Target, creatinine amidohydrolase from Actinomycetes: MTGRNFGQLTALETSRLTPESILCLPIGSFEQHGPHLPLHTDAVIAEQFSARIVERYGDDFDLWQLPTLPYGLSLEHSWSAGTISLTTNTLSTLLRAVVAAYTRSVPARNLLIVNGHGGNRGILEAVLYELRRDCGVNACVLHPSSLSTAKIQTSLPEIHAGMRETSVMLALSPADVHIDRIPESFTEADLRRESIRDYILDRGVTWPWTSRDAEISSLGIMGSDPRGATSEIGEAIIESALNYCPPVLERLLKQEEFRST

Starting binder, a nanobody (VHH): EVQLQESGGGLVQAGGSLRLSCAASGSTISDRFLGWYRQAPGKQREVVAVILRNGYTSYVDSVKGRFTISRDNAKNTVYLQMNSLKPEDTAVYYCNVFVRRRGGLSEWGKGTLVTVSS

Folding the sequences together gives this model.
């Protein structure tokens, strides 16, 4: 297990990879997460969830964890100090360059992108077609929160820095969670469930929403009160997502090569 | 090449139990990644339970605590013990042996139908 962190390999050790190896590329973002979660929350989630996949399934599926990409597409939070967003062009160019370099350097041709940030969804999913065409990789994007079927009780849809994400961080990196920094006056009662559903959740129209909008966000939090978060809830969410990984890994390895498409 | 044959399905009332078996031939299943999957009518095939090469077992949320995956290396057989069955468990159940060589999965069985009546 300890030998499956790609960044810890010496150059000669890269000969352990084969065409059937799977490269796990964690990608996060660097953005506001309310008063209680750090700017690198999404990168921690992507990195630590990918590490859990590699720990559990690495020997069966020949998984290798790549260094985490810590910046993503965070324009919905760009109003906030500390948010560092790439552009779509820069993120797309970076992803293509990194993947192309790996395909020239090692024989592995299977790529699992582990996405920690909702704002990355559109560009990551679109870029898969270019990665297949131009780099000759069999690739997919895995979204840990969406893969999980763990049932948790929430009062609002969970979009950003709410009880769900805070619980995941309590499970993965408890020292990064600062619940005490949420003001006692914080309340989710001012948030409008129907505005969250209409503006953010896809009902046939996509809007460029912002976490500055007081109808959907309080203190940058868009979801249920984070003070209800527990590490037990977080572990249940993570474990559920991990249990659904095998068919993703199996399907990734079954795909025919698409070099000529 | 591994050949897989599921058995043990049938009709059972809610709350009942069934034990599914999957006999493997053509290759041993010792220390292999093994799984049970299911497919309800009109639905995608979904994972139910897996047993890793090292013996660790893993279950999806909807069956955790009710289903148990196991293997018998001497009989070259994998089992799924299903307790406290619910109508939503109605599906065709497939066993799977993962072989990493040359692009992944080697074989699925033909499936065995489980029907849980209310």
């Amino acid at each position: 297990m300890t030998g499956r962190n790609f960044g810890q390999l010496t150059a000669l050790e890269t000969s352990r990879l084969t065409p059937e190896s799977i490269l796990c590329l964690p990608i996060g973002s660097f953005e506001q997460h309310g008063p209680h979660l750090p700017l690198h929350t999404d990168a921690v989630i992507a990195e630590q969830f990918s590490a859990r996949i590699v720990e559990r399934y690495g020997d069966d599926f020949d998984l290798w964890q790549l260094p985490t990409l810590p910046y993503g597409l965070s324009l919905e939070h760009s109003w906030s100090a500390g948010t560092i967003s790439l552009t779509t062009n820069t993120l797309s160019t970076l992803l293509r360059a990194v993947v192309a370099a790996y395909t020239r350097s090692v024989p592995a041709r299977n790529l699992l992108i582990v996405n920690g940030h909702g704002g990355n969804r559109g560009i990551l999913e679109a870029v898969l077609y270019e990665l297949r065409r131009d780099c000759g990789v069999n690739a997919c994007v895995l979204h840990p929160s969406s893969l999980s079927t763990a049932k948790i009780q929430t009062s609002l849809p969970e979009i950003h820095a709410g009880m769900r994400e805070t619980s995941v961080m309590l499970a993965l990196s408890p020292a990064d969670v600062h619940i005490d920094r949420i003001p006692e006056s914080f309340t989710e009662a001012d948030l409008r469930r129907e505005s969250i559903r209409d503006y953010i959740l896809d009902r046939g129209v996509t809007w460029p929403w912002t976490s500055r909008d007081a109808e959907i966000s309080s203190l940058g939090i868009m979801g249920s009160d984070p003070r209800g978060a527990t590490s037990e809830i977080g572990e249940a969410i993570i474990e559920s997502a991990l249990n659904y990984c095998p068919p993703v890994l199996e399907r990734l390895l079954k795909q025919e090569e698409f070099r000529s498409t | 090449e591994v050949q897989l044959q599921e058995s043990g399905g049938g009709l059972v009332q809610a709350g009942g139990s069934l034990r599914l078996s999957c006999a493997a031939s053509g290759s041993t299943i010792s220390d292999r990644f093994l799984g049970w999957y299911r497919q309800a009518p009109g639905k995608q095939r979904e994972v139910v339970a897996v047993i890793l090469r090292n013996g660790y077992t893993s279950y999806v949320d909807s069956v955790k605590g009710r289903f148990t995956i196991s293997r018998d290396n001497a009989k070259n057989t994998v089992y799924l013990q299903m307790n406290s069955l619910k109508p939503e468990d109605t599906a065709v159940y497939y066993c799977n042996v993962f072989v990493r060589r040359r692009g992944g999965l080697s074989e699925w069985g033909k499936g065995t139908l489980v029907t849980v009546s209310s």

The site was mostly helical, built from target residues R56 to D62 and a stretch from E239 to K254. Binder CDR2 met target R56, Y57 and N243, framework residues lay against target Y244 and P247, and CDR1 and CDR3 converged on target F61. Numbering is sequential along each chain, not by an antibody scheme. All structures and binding changes here were computed, not observed. Each design was built on, and compared with, the best so far, called the reference.

Design 1 was R100L+G104A, in CDR3. Binder R100 lay against target F61 and formed a salt bridge with D62, while G104 only grazed target L253. According to the model, the pair likely enhanced binding, and it became the reference. L100 gave up the salt bridge but packed against target E20, F61 and D62. A104 settled onto target L253, and binder S106 reached target K254. Added nonpolar contact may have outweighed the lost charge pair, though neither mutation was tested alone.

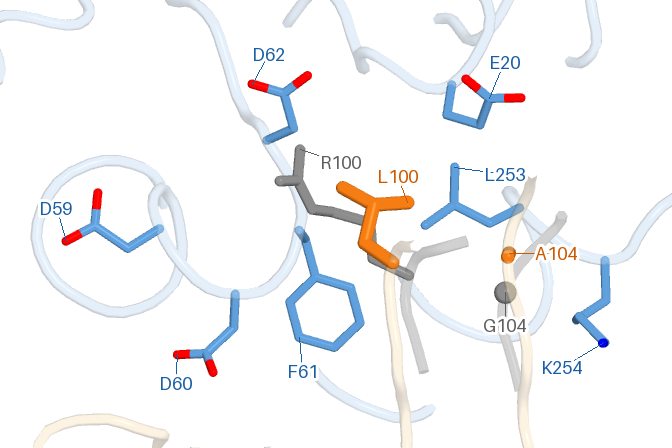
R100L+G104A near target E20, F61, D62, L253 and K254, with old side chains gray, new ones orange and target residues blue. In every panel, a dashed line is a polar contact in that particular model; the discussion ignores those that don't recur across predictions.

Design 2 was F33W+L105Y. Binder F33, in CDR1, rested on target Y57, D60, F61 and P246, whereas L105 had no lasting contact. With both mutations in, predicted affinity fell sharply. The model could not place the binder reliably. Tryptophan may have been too large for the space at 33, but L105Y could also have contributed.

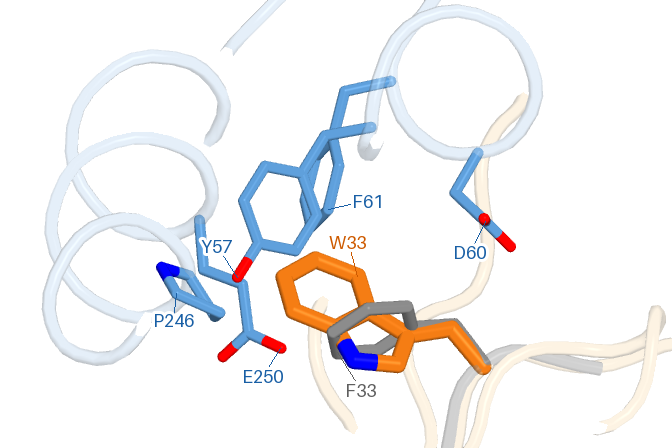
F33W, overlaid on the reference pose, with target Y57, D60, F61 and P246.

Design 3 made F33K alone, replacing the ring that lay against target Y57, F61 and P246. This binder was a much weaker predicted hit than the reference, with no dependable pose. Despite acidic target D60 and E250 nearby, a charge was probably costly to bury among those rings.

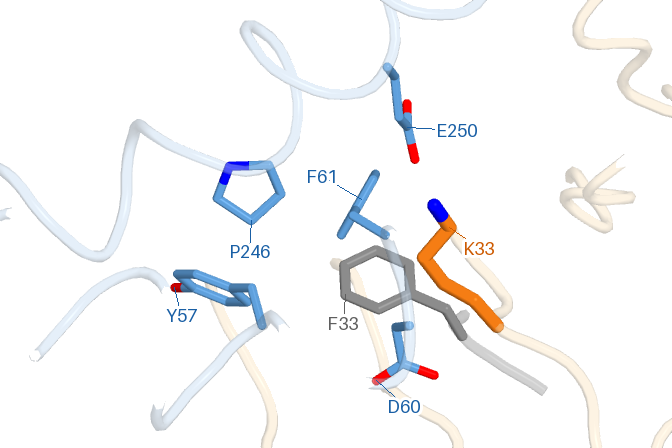
F33K with target Y57, D60, F61, P246 and E250.

Design 4 was S58T+F98R. Binder S58 hydrogen-bonded to target N243, and F98 packed against target F61, E250 and L253. The predicted effect was weaker binding. T58 lost the hydrogen bond and merely brushed target R56, Y57 and N243. R98 kept only F61, and binder S106 left target K254. Either a branched residue at 58 or a charge at 98 could have been responsible.

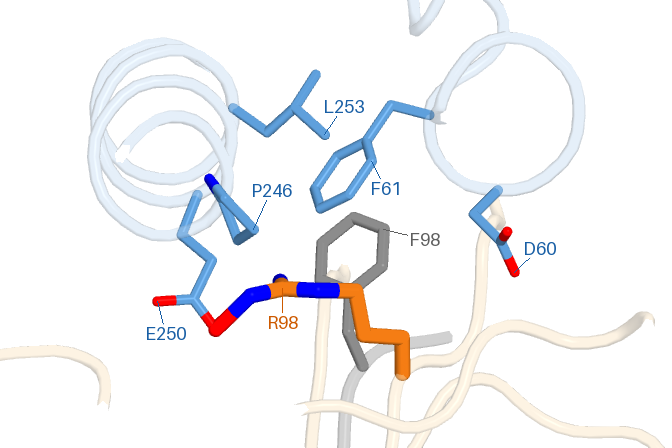
F98R with target F61, E250 and L253.

Design 5 was A104R+S106F. Both binder residues were small, with A104 against target L253 and S106 against K254. Modeling suggested that the binder lost much of its affinity. No trustworthy pose emerged. Two large side chains may have crowded this end of the target helix, and arginine would also have brought a positive charge near K254.

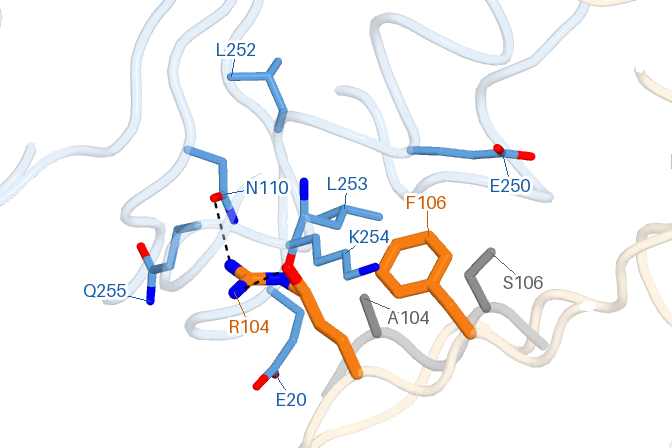
A104R+S106F with target E250, L253 and K254.

Design 6 was S58Y, replacing the binder serine that hydrogen-bonded to target N243. By the model's account, it likely diminished binding severely, and the binding mode became uncertain. Tyrosine kept a hydroxyl, but its ring probably did not fit between target R56, Y57 and N243.

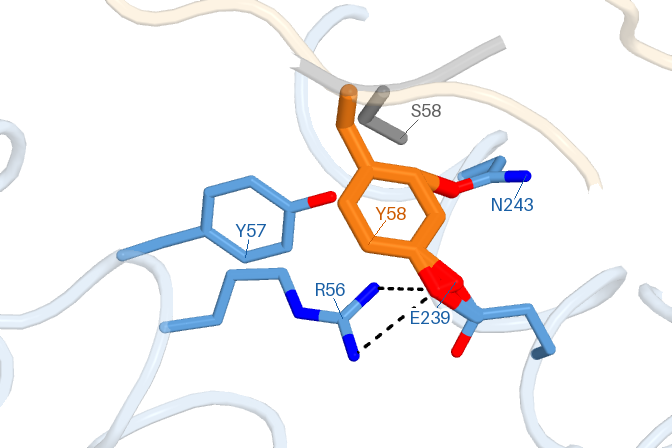
S58Y with target R56, Y57 and N243.

Design 7 was Y59L+A104S. Binder Y59 hydrogen-bonded to target N243 through its backbone, and A104 touched target L253. When these went in, computed affinity dropped steeply, leaving no reliable pose. Leucine could in principle make the same backbone bond, so the contacts offered no clear explanation. Y59 may have supported CDR2, or serine may have suited L253 poorly.

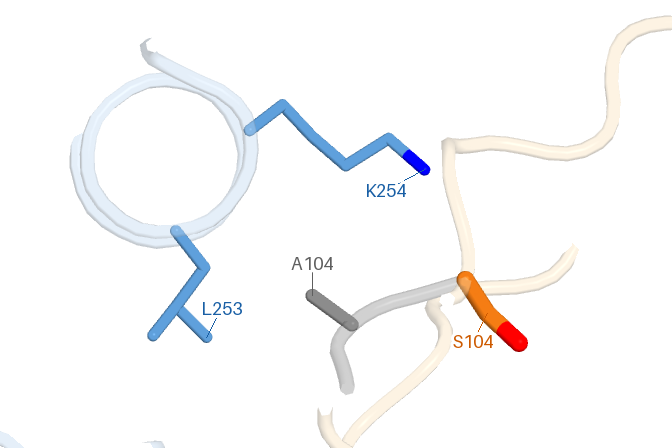
A104S, overlaid on the reference pose, with target L253 and K254.

Design 8 was Y56S+F98L. Binder Y56 both packed against and hydrogen-bonded to target R56, while F98 spanned target F61, E250 and L253. The result was a predicted hit comparable to the reference, which stayed in place. S56 made no persistent contact, L98 touched only F61, and binder L100 lost target E20. That these losses cost so little suggested that Y56 was dispensable and that leucine supplied enough nonpolar surface at 98.

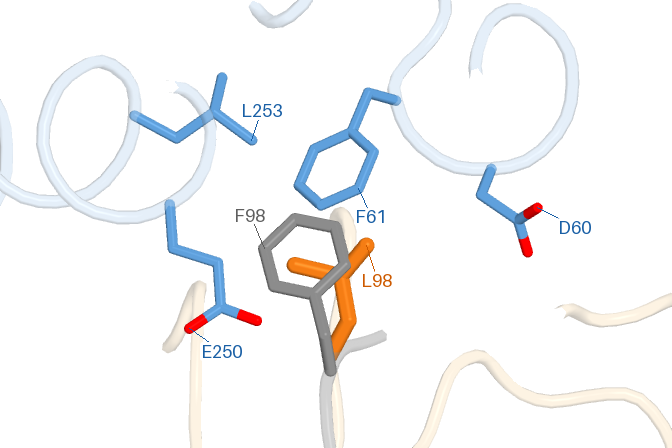
F98L with target F61, E250 and L253.

Design 9 was S58I+F98S, changing the binder's hydrogen-bond partner for target N243 and its ring against target F61, E250 and L253. The computed effect was far weaker binding. The model found no convincing placement. Isoleucine had no polar group to offer N243, and serine would have covered little of F61, so either could have been at fault.

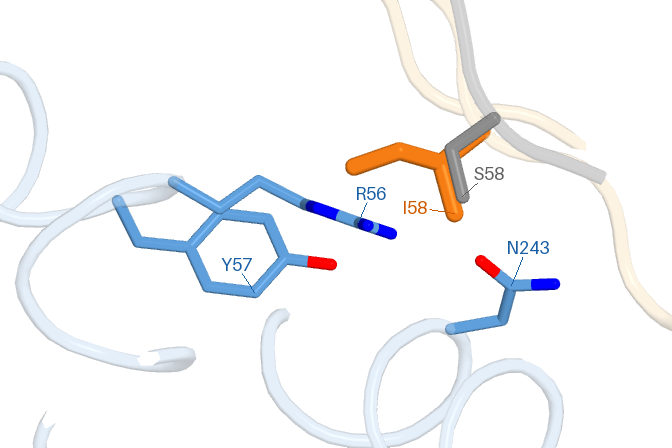
S58I with target R56, Y57 and N243.

Design 10 was A104I, at the binder methyl group that sat on target L253. Modeling indicated a large loss of affinity, and no pose could be trusted. Isoleucine kept the nonpolar character, so its bulk or branching was the probable problem, whether against the target or within the CDR3 loop.

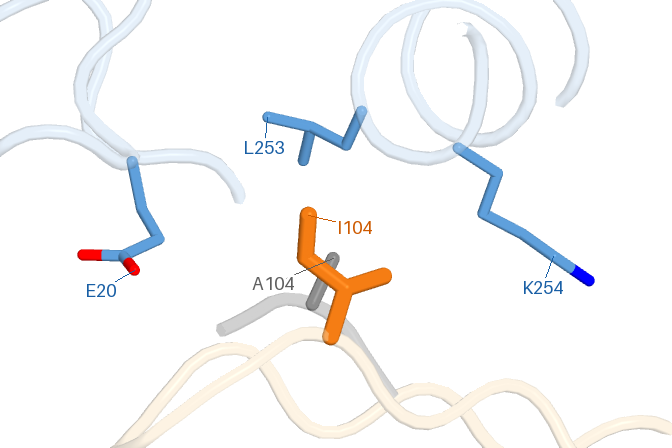
A104I with target E20, L253 and K254.

Design 11 was N96P+R102N. Binder N96 only skimmed target E250, as R102 did target E20. From what the model said, the pair likely weakened binding greatly, and the complex was no longer well defined. Such slight contacts did not explain this. Proline, which lacks a backbone NH, may have distorted the strand leading into CDR3.

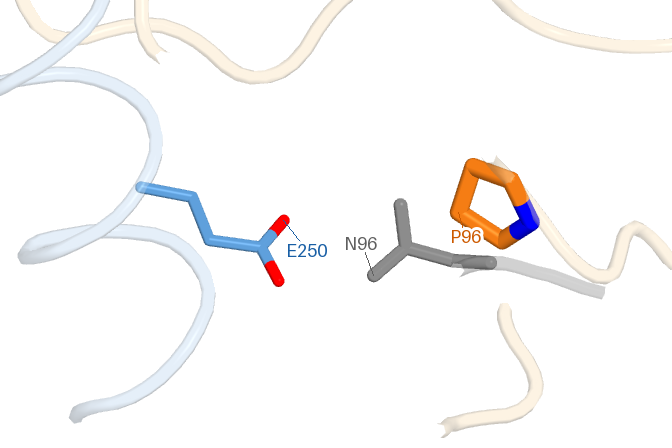
N96P, overlaid on the reference pose, with target E250.

Design 12 was L52I. Binder L52, in CDR2, lay against target R56 and Y57. With isoleucine there, predicted affinity fell a long way, and the binder had no settled position. The two residues are isomers, so shape probably mattered: branching closer to the backbone may have spoiled the fit or shifted the loop.

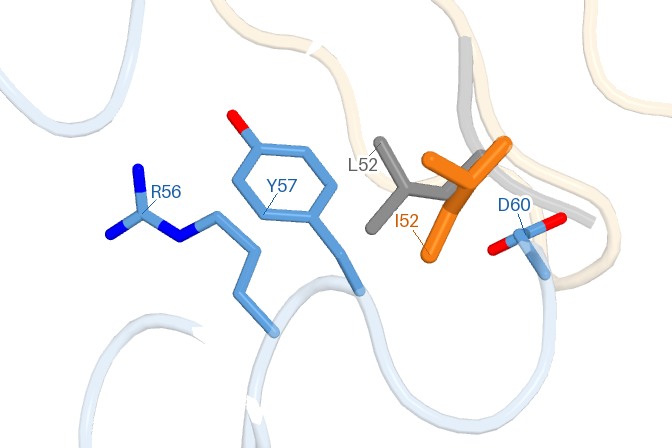
L52I, overlaid on the reference pose, with target R56, Y57 and D60.

Design 13 was F33M+S58N. Binder F33 contacted target Y57, D60, F61 and P246, and S58 hydrogen-bonded to target N243. This was a stronger predicted hit and became the reference. M33 packed against target F61 and E250. N58 hydrogen-bonded to target R56 and Y57 while resting on Y57 and N243. Binder L52 also reached target D60, and binder R53 formed a salt bridge with it. Methionine, flexible and uncharged, plausibly fitted where tryptophan and lysine had not, while asparagine's compact amide could bond across the site. The credit could not be divided between them.

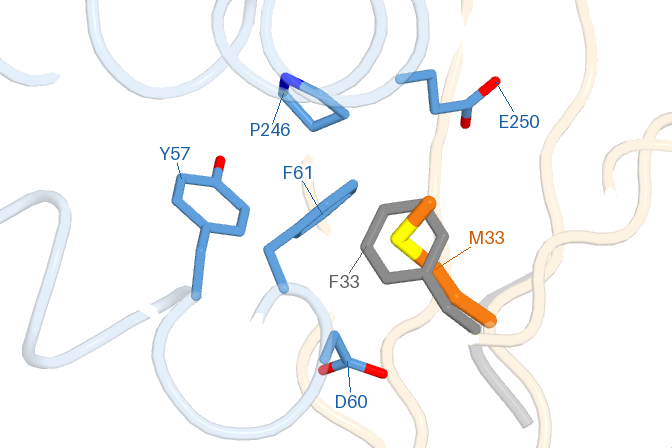
F33M with target Y57, D60, F61, P246 and E250.

Design 14 was F98G+G103Y, on the new reference. Binder F98 lay against target F61, E250 and L253, and G103 hardly reached target E20. The predicted effect was much weaker binding, with no credible pose. Glycine removed all side-chain packing at 98, echoing the design with serine there, although tyrosine at 103 may also have strained the loop.

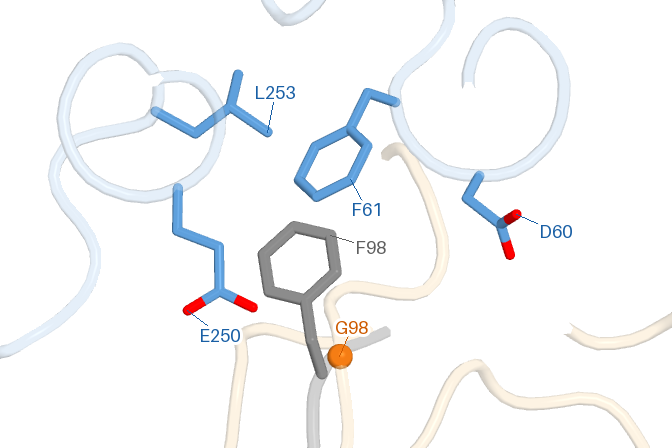
F98G with target F61, E250 and L253.

Design 15 was R32F, at a binder CDR1 residue with no stable target contact. Modeling suggested that the binder gained affinity, and the mutation was kept. F32 made no stable contact either, but binder L100 now packed against target L253 and S106 hydrogen-bonded to target E250. The effect was presumably indirect, perhaps through the positioning of CDR3.

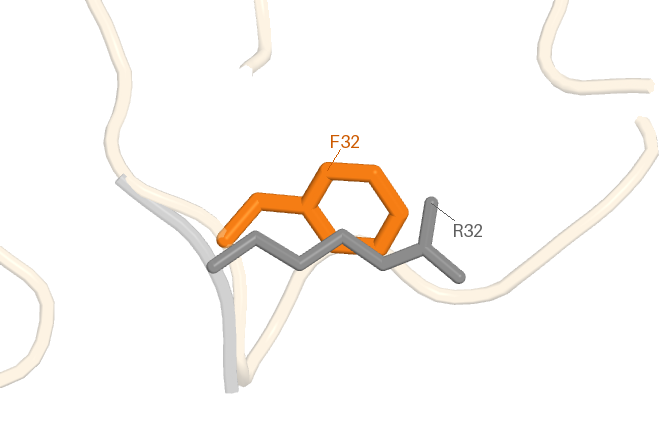
R32F, with no target residue close enough to be drawn.

Design 15 was the best overall, carrying R32F+F33M+S58N+R100L+G104A. Its interface was modeled with confidence, and its predicted binding was far better than that of the start.

Final sequence: EVQLQESGGGLVQAGGSLRLSCAASGSTISDFMLGWYRQAPGKQREVVAVILRNGYTNYVDSVKGRFTISRDNAKNTVYLQMNSLKPEDTAVYYCNVFVLRRGALSEWGKGTLVTVSS

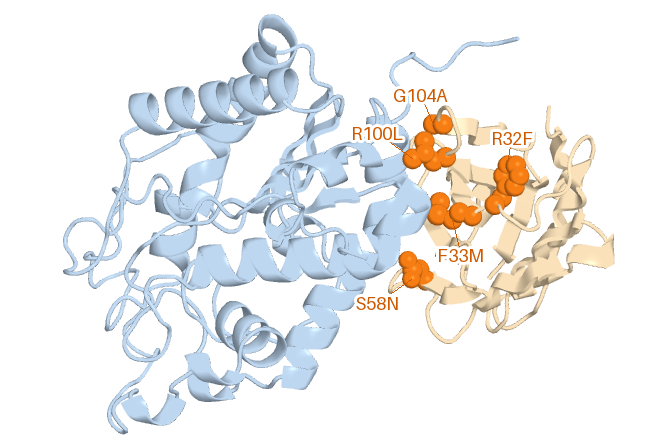
The final complex, with the target pale blue, the binder pale orange and side chains that differ from the start as orange spheres.

The predictions favored nonpolar cover for target F61, supplied by binder M33, F98 and L100, with leucine apparently tolerated at 98. Beside target R56, Y57 and N243, they favored leucine at binder position 52 and a compact, unbranched polar residue at 58, with asparagine in the best design. Near target L253 and K254, they favored small residues such as binder A104 and S106. A predicted gain also came from phenylalanine at binder position 32, off the interface.

Other contacts persisted without being tested. Binder Y37, V47, V50 and V60 covered the target patch of Y244, P246 and P247, binder R53 engaged target D59 and D60, and binder D61 hydrogen-bonded to target T149, A150 and S240.

The clearest binder changes to avoid, each predicted to be very costly alone, were lysine at 33, isoleucine at 52 or 104, and tyrosine at 58. Paired mutations also argued, less firmly, against tryptophan at 33, branched residues at 58, proline at 96, tiny or charged residues at 98, and added bulk at 106.